The target was a DinB-like domain-containing protein, and the chain modelled may be one domain of it: MNLLQASLTGGAAFREVDALLGDLTYDEARHPAVPHTLAELIAHLRVTTRASLDLVTGQAQEWPDDLDVWPAPPATEAEFDALLTDLRLMLAEASALARDPSSRARDVLTDLAVHNAYHWGQVALLRRQAGTEFEEVFE

The binder was a small protein of 69 residues, and this starting sequence served as the first reference: SPKMYKFIVKITIENEKNTTEISFSFESDDPSDIELGYLIAAAIAQGFLDTELFKDADVTIEIEEEEIN

Here is the predicted structure of the unmutated complex.
């Protein structure tokens, strides 16, 4: 696993994304926080990850002009669980594309990895404030 | 076979009231990947610094390199 793959799935960031997100519940994620709730951050990450993947795969040629990068958070537990599953699948797809990327794909995926690492820090902190404890794991 | 390196990253974020430490590792056959490791570590730290709990905190980023047989 190269650094770009690890950064996209959390292995380079602090913990793999499955350890960070795997037990995240809707009750925890919808709790208000300033400036953003965990549910708002997860929705944000899903939208920005989808847009980046579309650039890498060629389904889009440029970043959408009117993309709402801060969509409304999910209104129900079922909507949150589906959103979280979708994000985790997209991060796995991004990691697969990062194995041997073209120069353009590497640039897009690097920007995504940096953006996601920034928000993984916020996710980790907000979960700690909510009283959720998780261990840091070395590979 | 190319040489492989293990990089061990430690981020310490501390102000008067709060301290946290984040540790992770990655492997690469390209030693210049240490630069991306610092970039990722700095991005994580900035995420903490943008919260009220860690406003004005000091950040230390240390990366150790080990050759893997």
């Amino acid at each position: 696993m190269n650094l770009l793959q690890a950064s996209l799935t959390g292995g380079a960031a602090f913990r793999e994304v499955d350890a960070l997100l795997g037990d995240l519940t809707y009750d925890e994620a919808r709790h208000p926080a300033v400036p953003h709730t965990l549910a708002e951050l997860i929705a944000h990450l899903r939208v920005t990850t989808r847009a980046s993947l579309d650039l890498v795969t060629g389904q889009a040629q440029e970043w959408p002009d009117d993309l709402d990068v801060w969509p409304a958070p999910p209104a129900t537990e079922a909507e949150f669980d589906a959103l979280l599953t979708d994000l985790r699948l997209m991060l796995a797809e991004a990691s697969a594309l990062a194995r041997d990327p073209s120069s353009r794909a590497r640039d897009v995926l690097t920007d995504l990895a940096v953006h996601n690492a920034y928000h993984w820090g916020q996710v980790a902190l907000l979960r700690r404030q909510a009283g959720t404890e998780f261990e840091e794991v070395f590979e | 076979s190319p040489k492989m390196y293990k990089f061990i990253v430690k981020i310490t974020i501390e102000n008067e009231k709060n301290t946290t430490e984040i540790s992770f590792s990655f492997e690469s056959d390209d030693p210049s990947d240490i630069e991306l490791g610092y970039l990722i570590a700095a991005a994580i730290a900035q995420g903490f610094l943008d919260t009220e709990l860690f406003k004005d905190a000091d950040v230390t980023i240390e990366i150790e390199e080990e050759e893997i047989n």

All structures and outcomes below were computed by a prediction model; none has been checked by experiment.

The modelled site on the target combined a greasy helical face (Ala113, Val114, Ala117, Gly121, Leu125) with Tyr118, the N-terminal helix around Leu3, the loop from Gly11 to Glu16, and the C-terminal tail near Phe138. The binder laid its first helix along the helical face: its Ile40, Ala43 and Ile44 packed there, its Asp50 hydrogen-bonded to the target's Tyr118, and its Phe48 and Phe54 covered the target's Leu125. Its second strand lay near the tail. Each round below was compared with the reference, the best design so far.

The first round put tryptophan in place of Ile40 and serine in place of Asp50. In the reference, Ile40 packed on the target's Ala113, Val114 and Ala117, while Asp50 bonded to and packed on its Tyr118. The double change was predicted to come out behind the reference, which was kept. The model could not place the variant reliably, so no new contacts can be described. Tryptophan's bulk may have been too much for a space filled by isoleucine, but the two changes were not separated.

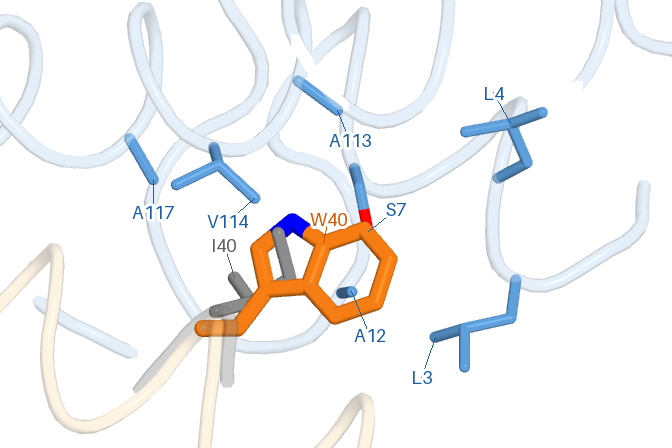
Tryptophan (orange) in place of the binder's Ile40 (gray), with the target's Leu3, Leu4, Ser7, Ala12, Ala113, Val114 and Ala117 in blue. These views use one predicted model apiece and draw its polar contacts as dashes; the description keeps to bonds found in a majority of the models.

The next round combined tryptophan in place of Phe24, alanine in place of Ile40, glycine in place of Ala43 and methionine in place of Leu53. Phe24 had only grazed the target's Phe138; Ile40 and Ala43 packed on the helical face, and Leu53 on the target's Gln129. The model suggested lower affinity than before, and the reference stood. Again the binding pose was uncertain. The smaller side chains at 40 and 43 probably offered less greasy surface to the target's helix.

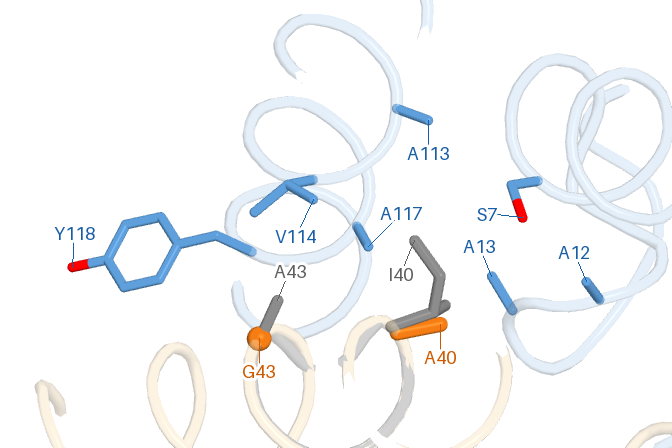
Alanine in place of Ile40 and glycine in place of Ala43, laid onto the earlier pose beside the target's Ser7, Ala12, Ala13, Ala113, Val114, Ala117 and Tyr118.

Alanine then replaced Glu27, which had no steady contact, and tryptophan replaced Leu53, which packed on the target's Gln129. The variant was predicted to be on par with the reference, which was retained. The pose shifted: Trp53 packed on the target's Ala33, Val34 and Leu125, and the binder's Leu36 reached Leu4, but its Thr20 lost a hydrogen bond to Arg128 and its Leu39 lost Val114. The gains and losses may have offset each other.

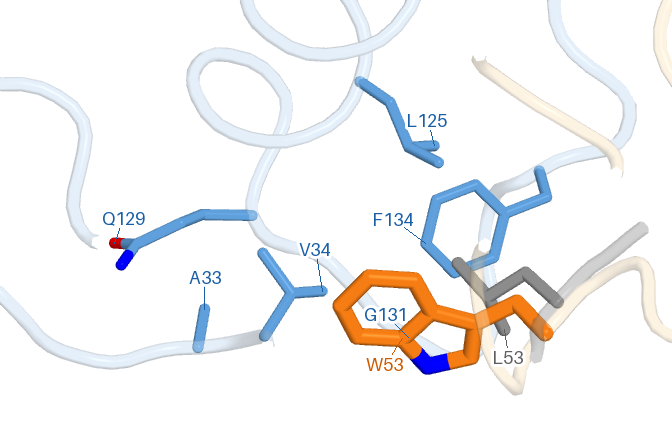
Tryptophan in place of the binder's Leu53, near the target's Ala33, Val34, Leu125, Gln129, Gly131 and Phe134.

In the following round, asparagine took the place of Asp33 and phenylalanine the place of Leu39. Asp33 had no steady contact; Leu39 packed on the target's Val114. With these changes the binder was expected to bind the target worse, and the reference was unchanged. No dependable pose emerged. The larger, rigid ring at 39 may have fitted poorly, though this remains a guess.

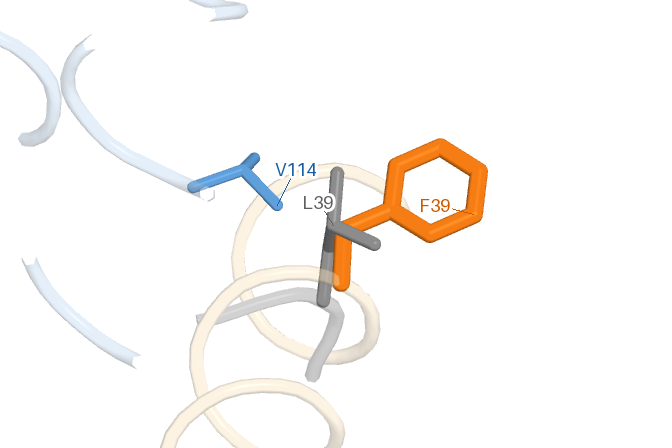
Phenylalanine in place of the binder's Leu39, facing the target's Val114.

Four changes came next: proline in place of Phe24, lysine in place of Leu36, lysine in place of Ile44 and phenylalanine in place of Gln46. Phe24 and Leu36 had made only light contact, Ile44 packed on the target's Ala117, and Gln46 on its Tyr118. Predicted affinity moved downward, and the reference was kept. The interface could not be modelled with confidence. A charged lysine at 44 would be poorly suited to the greasy surface around Ala117, which is one plausible cause among several.

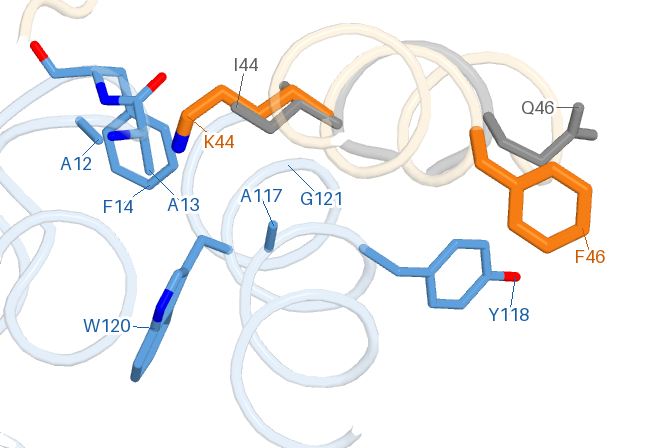
Lysine in place of Ile44 and phenylalanine in place of Gln46, laid onto the earlier pose with the target's Ala12, Ala13, Phe14, Ala117, Tyr118, Trp120 and Gly121.

Leucine was then placed at Ile44 and asparagine at Gly47. Ile44 packed on the target's Ala117, and Gly47 lay lightly against its Tyr118 and Gln122. The pair was predicted to fall behind the reference, which remained in place. The pose was again unreliable. Asparagine adds a side chain where glycine has none, so crowding at 47 is possible.

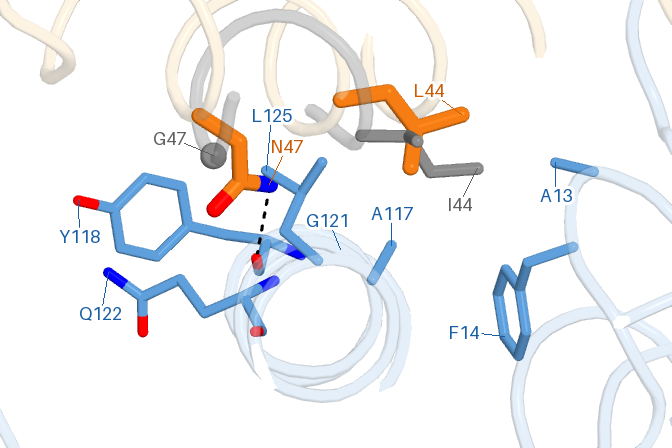
Leucine in place of Ile44 and asparagine in place of Gly47, with the target's Ala13, Phe14, Ala117, Tyr118, Gly121, Gln122 and Leu125.

The next changes were glutamine in place of Lys6, which had no steady contact, and arginine in place of Gln46, which packed on the target's Tyr118. The model suggested that affinity stayed where it was, and the reference was not replaced. Arg46 still packed on Tyr118, and Gln6 remained without steady contact. Arginine's long side chain probably preserved what glutamine had supplied.

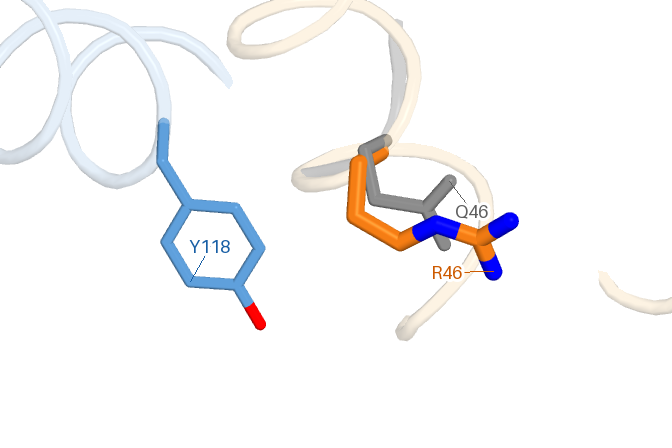
Arginine in place of the binder's Gln46, against the target's Tyr118.

Arginine in place of Phe24 was tried with proline in place of Glu52. Phe24 had only brushed the target's Phe138, and Glu52 had no steady contact. This was predicted to be a far better binder than the reference, and became the new reference. Arg24 hydrogen-bonded to the backbone of the target's Gly11 and Glu139 and packed on Gly11, Ala13 and Glu139; Pro52 packed on Val34. The shifted pose gave up the binder's Thr20, Leu39 and Leu53 contacts with Arg128, Val114 and Gln129. Arginine could form polar bonds that phenylalanine's side chain cannot, although proline's share is unknown.

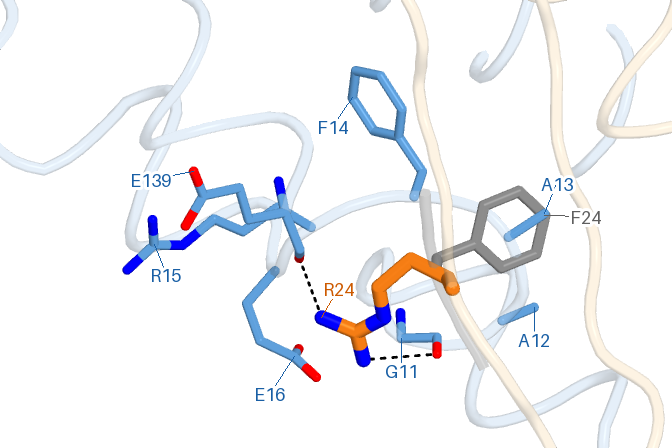
Arginine in place of the binder's Phe24, near the target's Gly11, Ala12, Ala13, Phe14, Arg15, Glu16 and Glu139.

Tyrosine in place of Val9 and lysine in place of Ala43 followed. Val9 packed on the target's Ala13, and Ala43 on its Val114, Ala117 and Tyr118. The binder was expected to bind much worse, so the reference held. Tyr9 lost steady contact and Lys43 no longer packed on Tyr118, despite new packing by the binder's Phe26 on Ala6 and Leu39 on Val114. Placing lysine's charge beside a greasy helix was a likely cost.

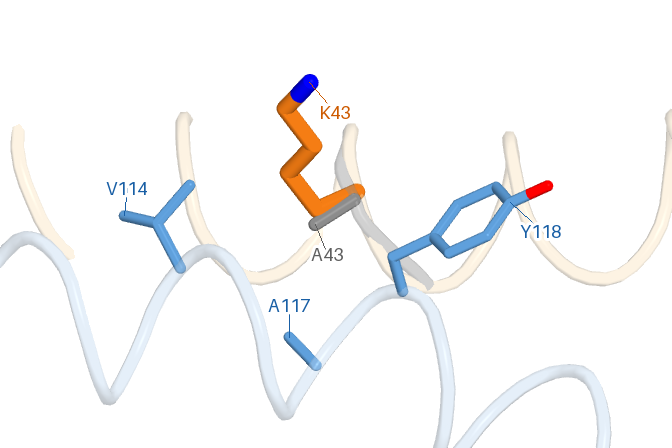
Lysine in place of the binder's Ala43, beside the target's Val114, Ala117 and Tyr118.

Another round set alanine in place of Arg24, tyrosine in place of Gln46, alanine in place of Gly47 and glutamine in place of Pro52. Arg24 bonded to the backbone of the target's Gly11 and Glu139, Gln46 packed on Tyr118, Gly47 made light contact, and Pro52 packed on Val34. Predicted affinity moved downward, and the reference stood. Tyr46 and Ala47 packed on the target, but Ala24 only skimmed Ala12 and Ala13, and Gln52 lost Val34. Alanine is too short and nonpolar to replace arginine's bonds, a probable contributor.

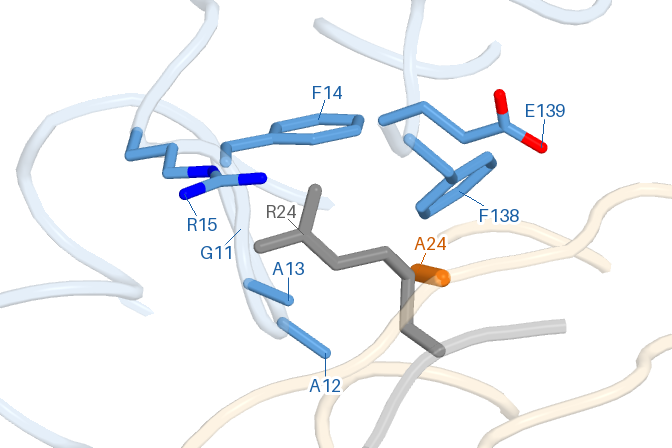
Alanine in place of the binder's Arg24, with the target's Gly11, Ala12, Ala13, Phe14, Arg15, Phe138 and Glu139.

Isoleucine then replaced Phe26, tyrosine Asp33, leucine Ile40 and glutamate Leu53. Phe26 packed on the target's Leu3 and Ala12, Asp33 on Leu3, Ile40 on Ser7 and the helical face, and Leu53 on Leu125. The set was predicted to come out behind the reference, which was kept. Tyr33 gained a hydrogen bond to the backbone of Ala12, and Glu53 a salt bridge with Arg128 and a bond to Gln129. However, Ile26 lost Leu3, Leu40 lost Ala117, and Glu53 lost Leu125. Reduced greasy packing may have outweighed the polar gains.

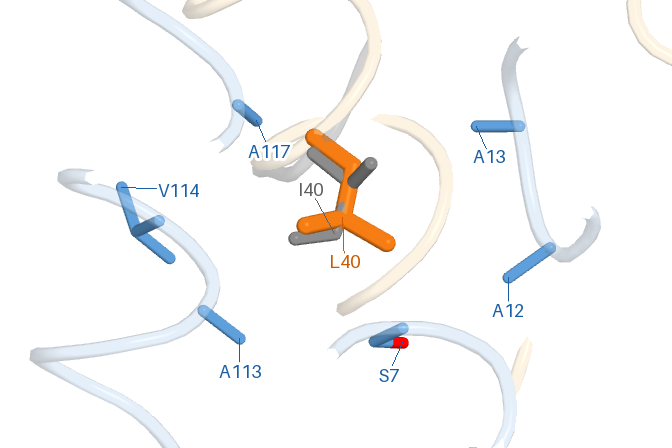
Leucine in place of the binder's Ile40, near the target's Ser7, Ala12, Ala13, Ala113, Val114 and Ala117.

Tyrosine was next put in place of both Phe48 and Leu53. Phe48 packed on the target's Gly121, Leu125 and Phe134, and Leu53 on Leu125. The model suggested higher affinity than before, and this design became the reference. Tyr48 kept Gly121 and Leu125 but lost Phe134; Tyr53 packed on both Leu125 and Gln129. The binder's Arg24 lost its bond to the Gly11 backbone. Tyrosine's larger side chain at 53 probably helped it cover more of the target.

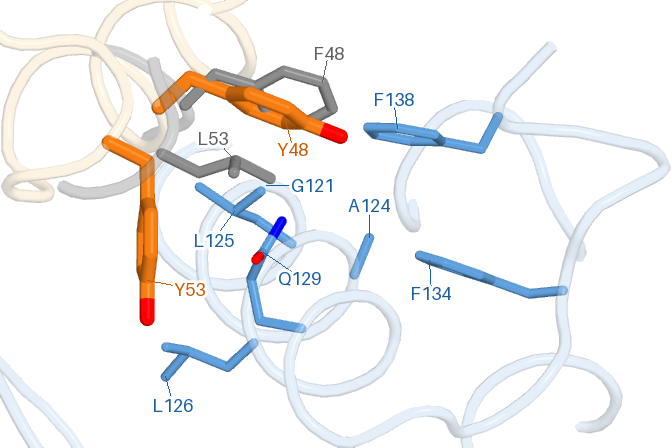
Tyrosine in place of the binder's Phe48 and Leu53, with the target's Gly121, Ala124, Leu125, Leu126, Gln129, Phe134 and Phe138.

The following round placed glutamate at Lys17, valine at Thr20, leucine at Gly37 and arginine at Leu39. Lys17 had no steady contact, Thr20 packed on the target's Phe138, and Gly37 and Leu39 lay only lightly against Leu3 and Val114. The result was predicted to be a far better binder than the reference, and it took over that role. Leu37 packed on Leu3 and Arg39 on Val114, while the unchanged Arg24 gained packing on Ala12 and a salt bridge with Glu16. Val20 lost steady contact, and Glu17 made none. Leucine supplies a greasy side chain that glycine lacks, but the credit cannot be divided.

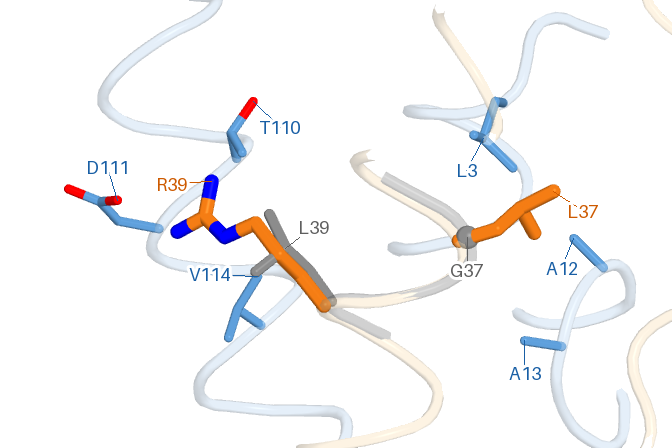
Leucine in place of Gly37 and arginine in place of Leu39, near the target's Leu3, Ala12, Ala13, Thr110, Asp111 and Val114.

Glutamate in place of Arg24 was joined by alanine in place of Arg39, leucine in place of Gly47 and glutamine in place of Asp50. Arg24 formed salt bridges with the target's Glu16 and Glu136, Arg39 packed on Val114, the backbone of Gly47 bonded to Gln122, and Asp50 bonded to Tyr118. The binder was expected to bind far worse, and the reference was unchanged. No trustworthy pose was found. Glutamate would set a negative charge near those two target glutamates, a likely source of repulsion.

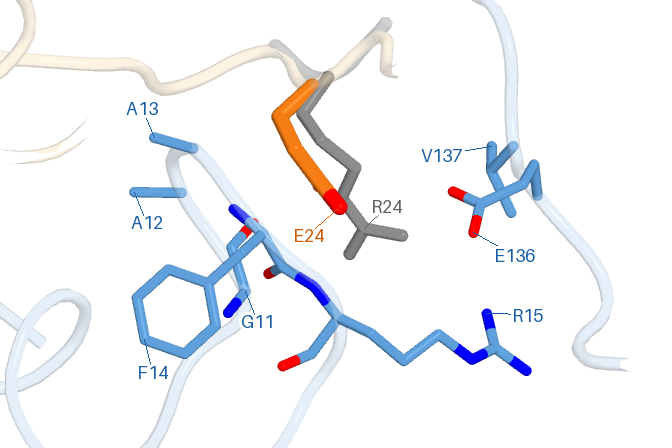
Glutamate in place of the binder's Arg24, laid onto the earlier pose with the target's Gly11, Ala12, Ala13, Phe14, Arg15, Glu136 and Val137.

Leucine in place of Val9 and methionine in place of Leu37 came next. Val9 only touched the target's Ala13 lightly, whereas Leu37 packed on Leu3. Predicted affinity did not move appreciably, and the reference was retained. Leu9 packed on Ala13, but Met37 made only light contact. Arg24 exchanged its salt bridge with Glu16 for a hydrogen bond to the Ala12 backbone. Both substitutions kept greasy side chains, which may explain the small effect.

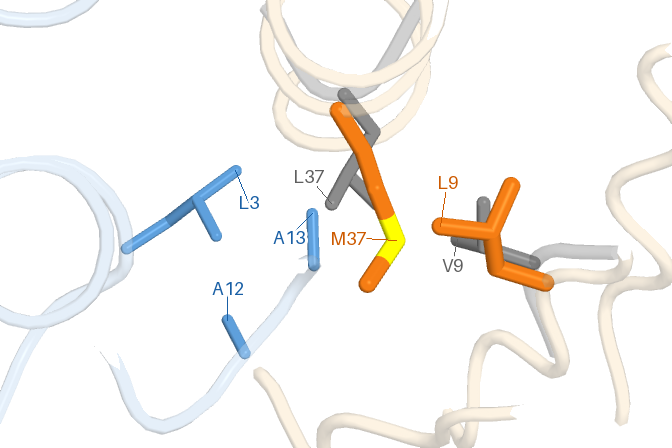
Leucine in place of Val9 and methionine in place of Leu37, with the target's Leu3, Ala12 and Ala13.

Histidine then replaced Arg24, and glutamine replaced Tyr48. Arg24 held the target's Gly11 to Phe14 loop and its two nearby glutamates; Tyr48 packed on Gly121 and Leu125. The pair was predicted to be level with the reference, which stayed. His24 packed on Ala12 through Arg15 and bonded to the backbone of Arg15. Gln48 kept its packing and bonded to the backbone of Gly121. Both new residues could still form polar bonds, which may have limited the loss.

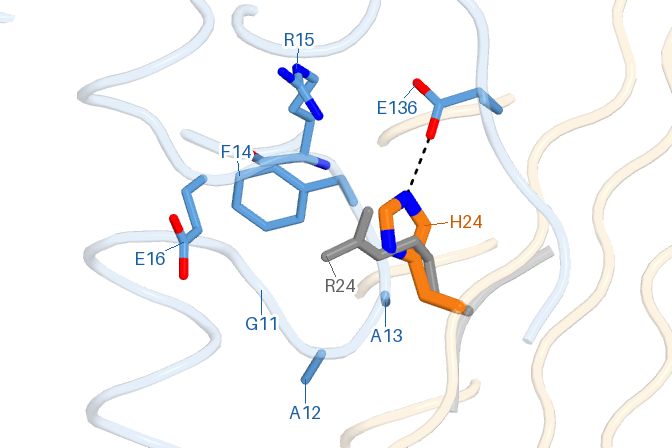
Histidine in place of the binder's Arg24, near the target's Gly11, Ala12, Ala13, Phe14, Arg15, Glu16 and Glu136.

Glutamate in place of Lys6 was paired with histidine in place of Phe54. Lys6 had no steady contact, and Phe54 packed on the target's Leu125. The model suggested lower affinity than before, and the reference held. His54 still packed on Leu125, but Ser23 lost Phe138, Thr51 lost Pro35, and the backbone of Gly47 lost its bond to Gln122. Histidine is more polar than phenylalanine and probably suited Leu125 less well.

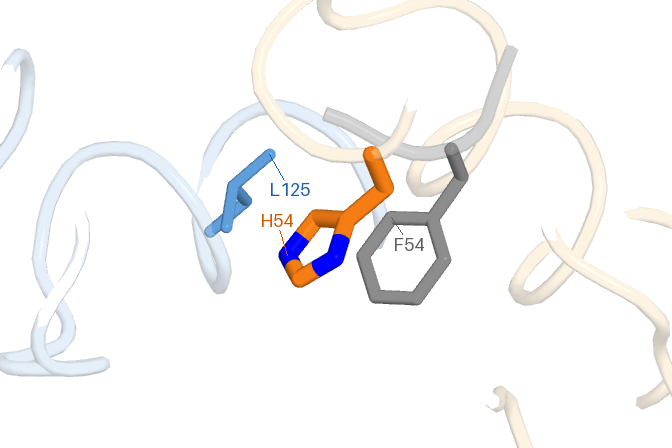
Histidine in place of the binder's Phe54, against the target's Leu125.

The penultimate set of side chains was isoleucine in place of Val9, threonine in place of Ile40, lysine in place of Ala43 and leucine in place of Phe54. Val9 made light contact with the target's Ala13, Ile40 packed broadly from Ser7 to Ala117, Ala43 packed on Val114, Ala117 and Tyr118, and Phe54 on Leu125. The combination was predicted to be a poorer binder than the reference, which was kept. Lys43 and Leu54 preserved their packing, but Thr40 retained only Ala117. Threonine is smaller and more polar than isoleucine, a plausible reason for the loss.

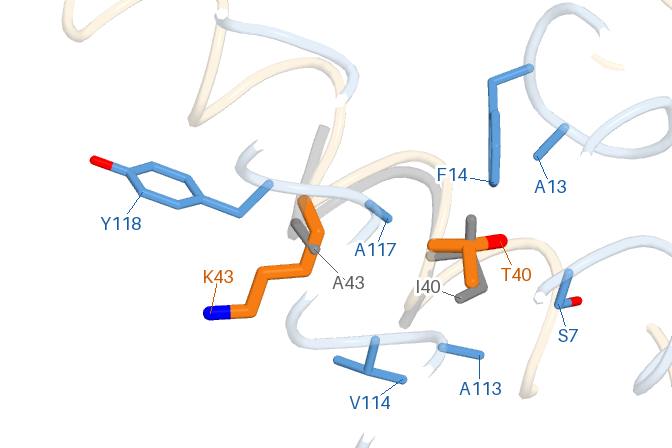
Threonine in place of Ile40 and lysine in place of Ala43, with the target's Ser7, Ala13, Phe14, Ala113, Val114, Ala117 and Tyr118.

Asparagine in place of Arg24, methionine in place of Leu36, and phenylalanine in place of both Ala43 and Ile44 were then tested together. Arg24 was bonded to the target's loop and glutamates, Leu36 packed on Leu3, Ala43 on the helical face, and Ile44 on Ala13, Phe14 and Ala117. The binder was expected to bind about equally well, so the reference remained. Asn24 kept only packing on Ala13 and Phe14, and Phe43 only Val114, while Phe44 spread over Phe14, Trp120, Gly121 and Ala124. That broad aromatic packing may have compensated for the lost polar contacts.

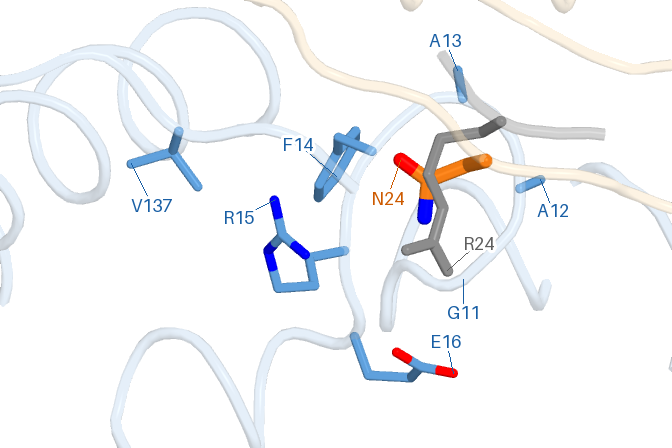
Asparagine in place of the binder's Arg24, with the target's Gly11, Ala12, Ala13, Phe14, Arg15, Glu16 and Val137.

The best design overall was therefore the one carrying arginine at 24 and 39, leucine at 37, tyrosine at 48 and 53, proline at 52, glutamate at 17 and valine at 20. It was predicted to bind far better than the starting design: SPKMYKFIVKITIENEENTVEISRSFESDDPSDIELLYRIAAAIAQGYLDTPYFKDADVTIEIEEEEIN

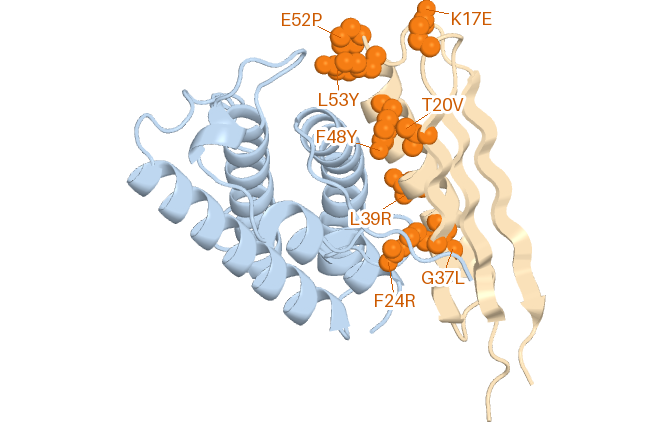
The whole complex, target in pale blue and binder in pale orange, with the side chains that differ from the start as orange spheres.

For this target, the predictions favored a greasy binder helix against Val114 and Ala117. Position 40 carried much of that packing and favored isoleucine: tryptophan, alanine, leucine and threonine all appeared in losing sets. Small alanine suited position 43, where glycine and lysine accompanied losses, though phenylalanine appeared in a level set. At 44, isoleucine or perhaps phenylalanine looked suitable, and lysine is best avoided.

Position 24 favored a polar side chain able to engage the target's loop, with arginine the leading choice near Glu16 and Glu136. Histidine and asparagine were tolerated in their combinations; alanine and glutamate accompanied losses. Around Leu125, the predictions favored phenylalanine at 54 and a large aromatic at 53, while position 48 accepted tyrosine or glutamine. Keeping Asp50 opposite Tyr118, and glycine at 47, was the safer course. Leucine at 37, arginine at 39 and proline at 52 belonged to improved designs, but their separate contributions remain unresolved, as do most effects here, because the changes were made in groups.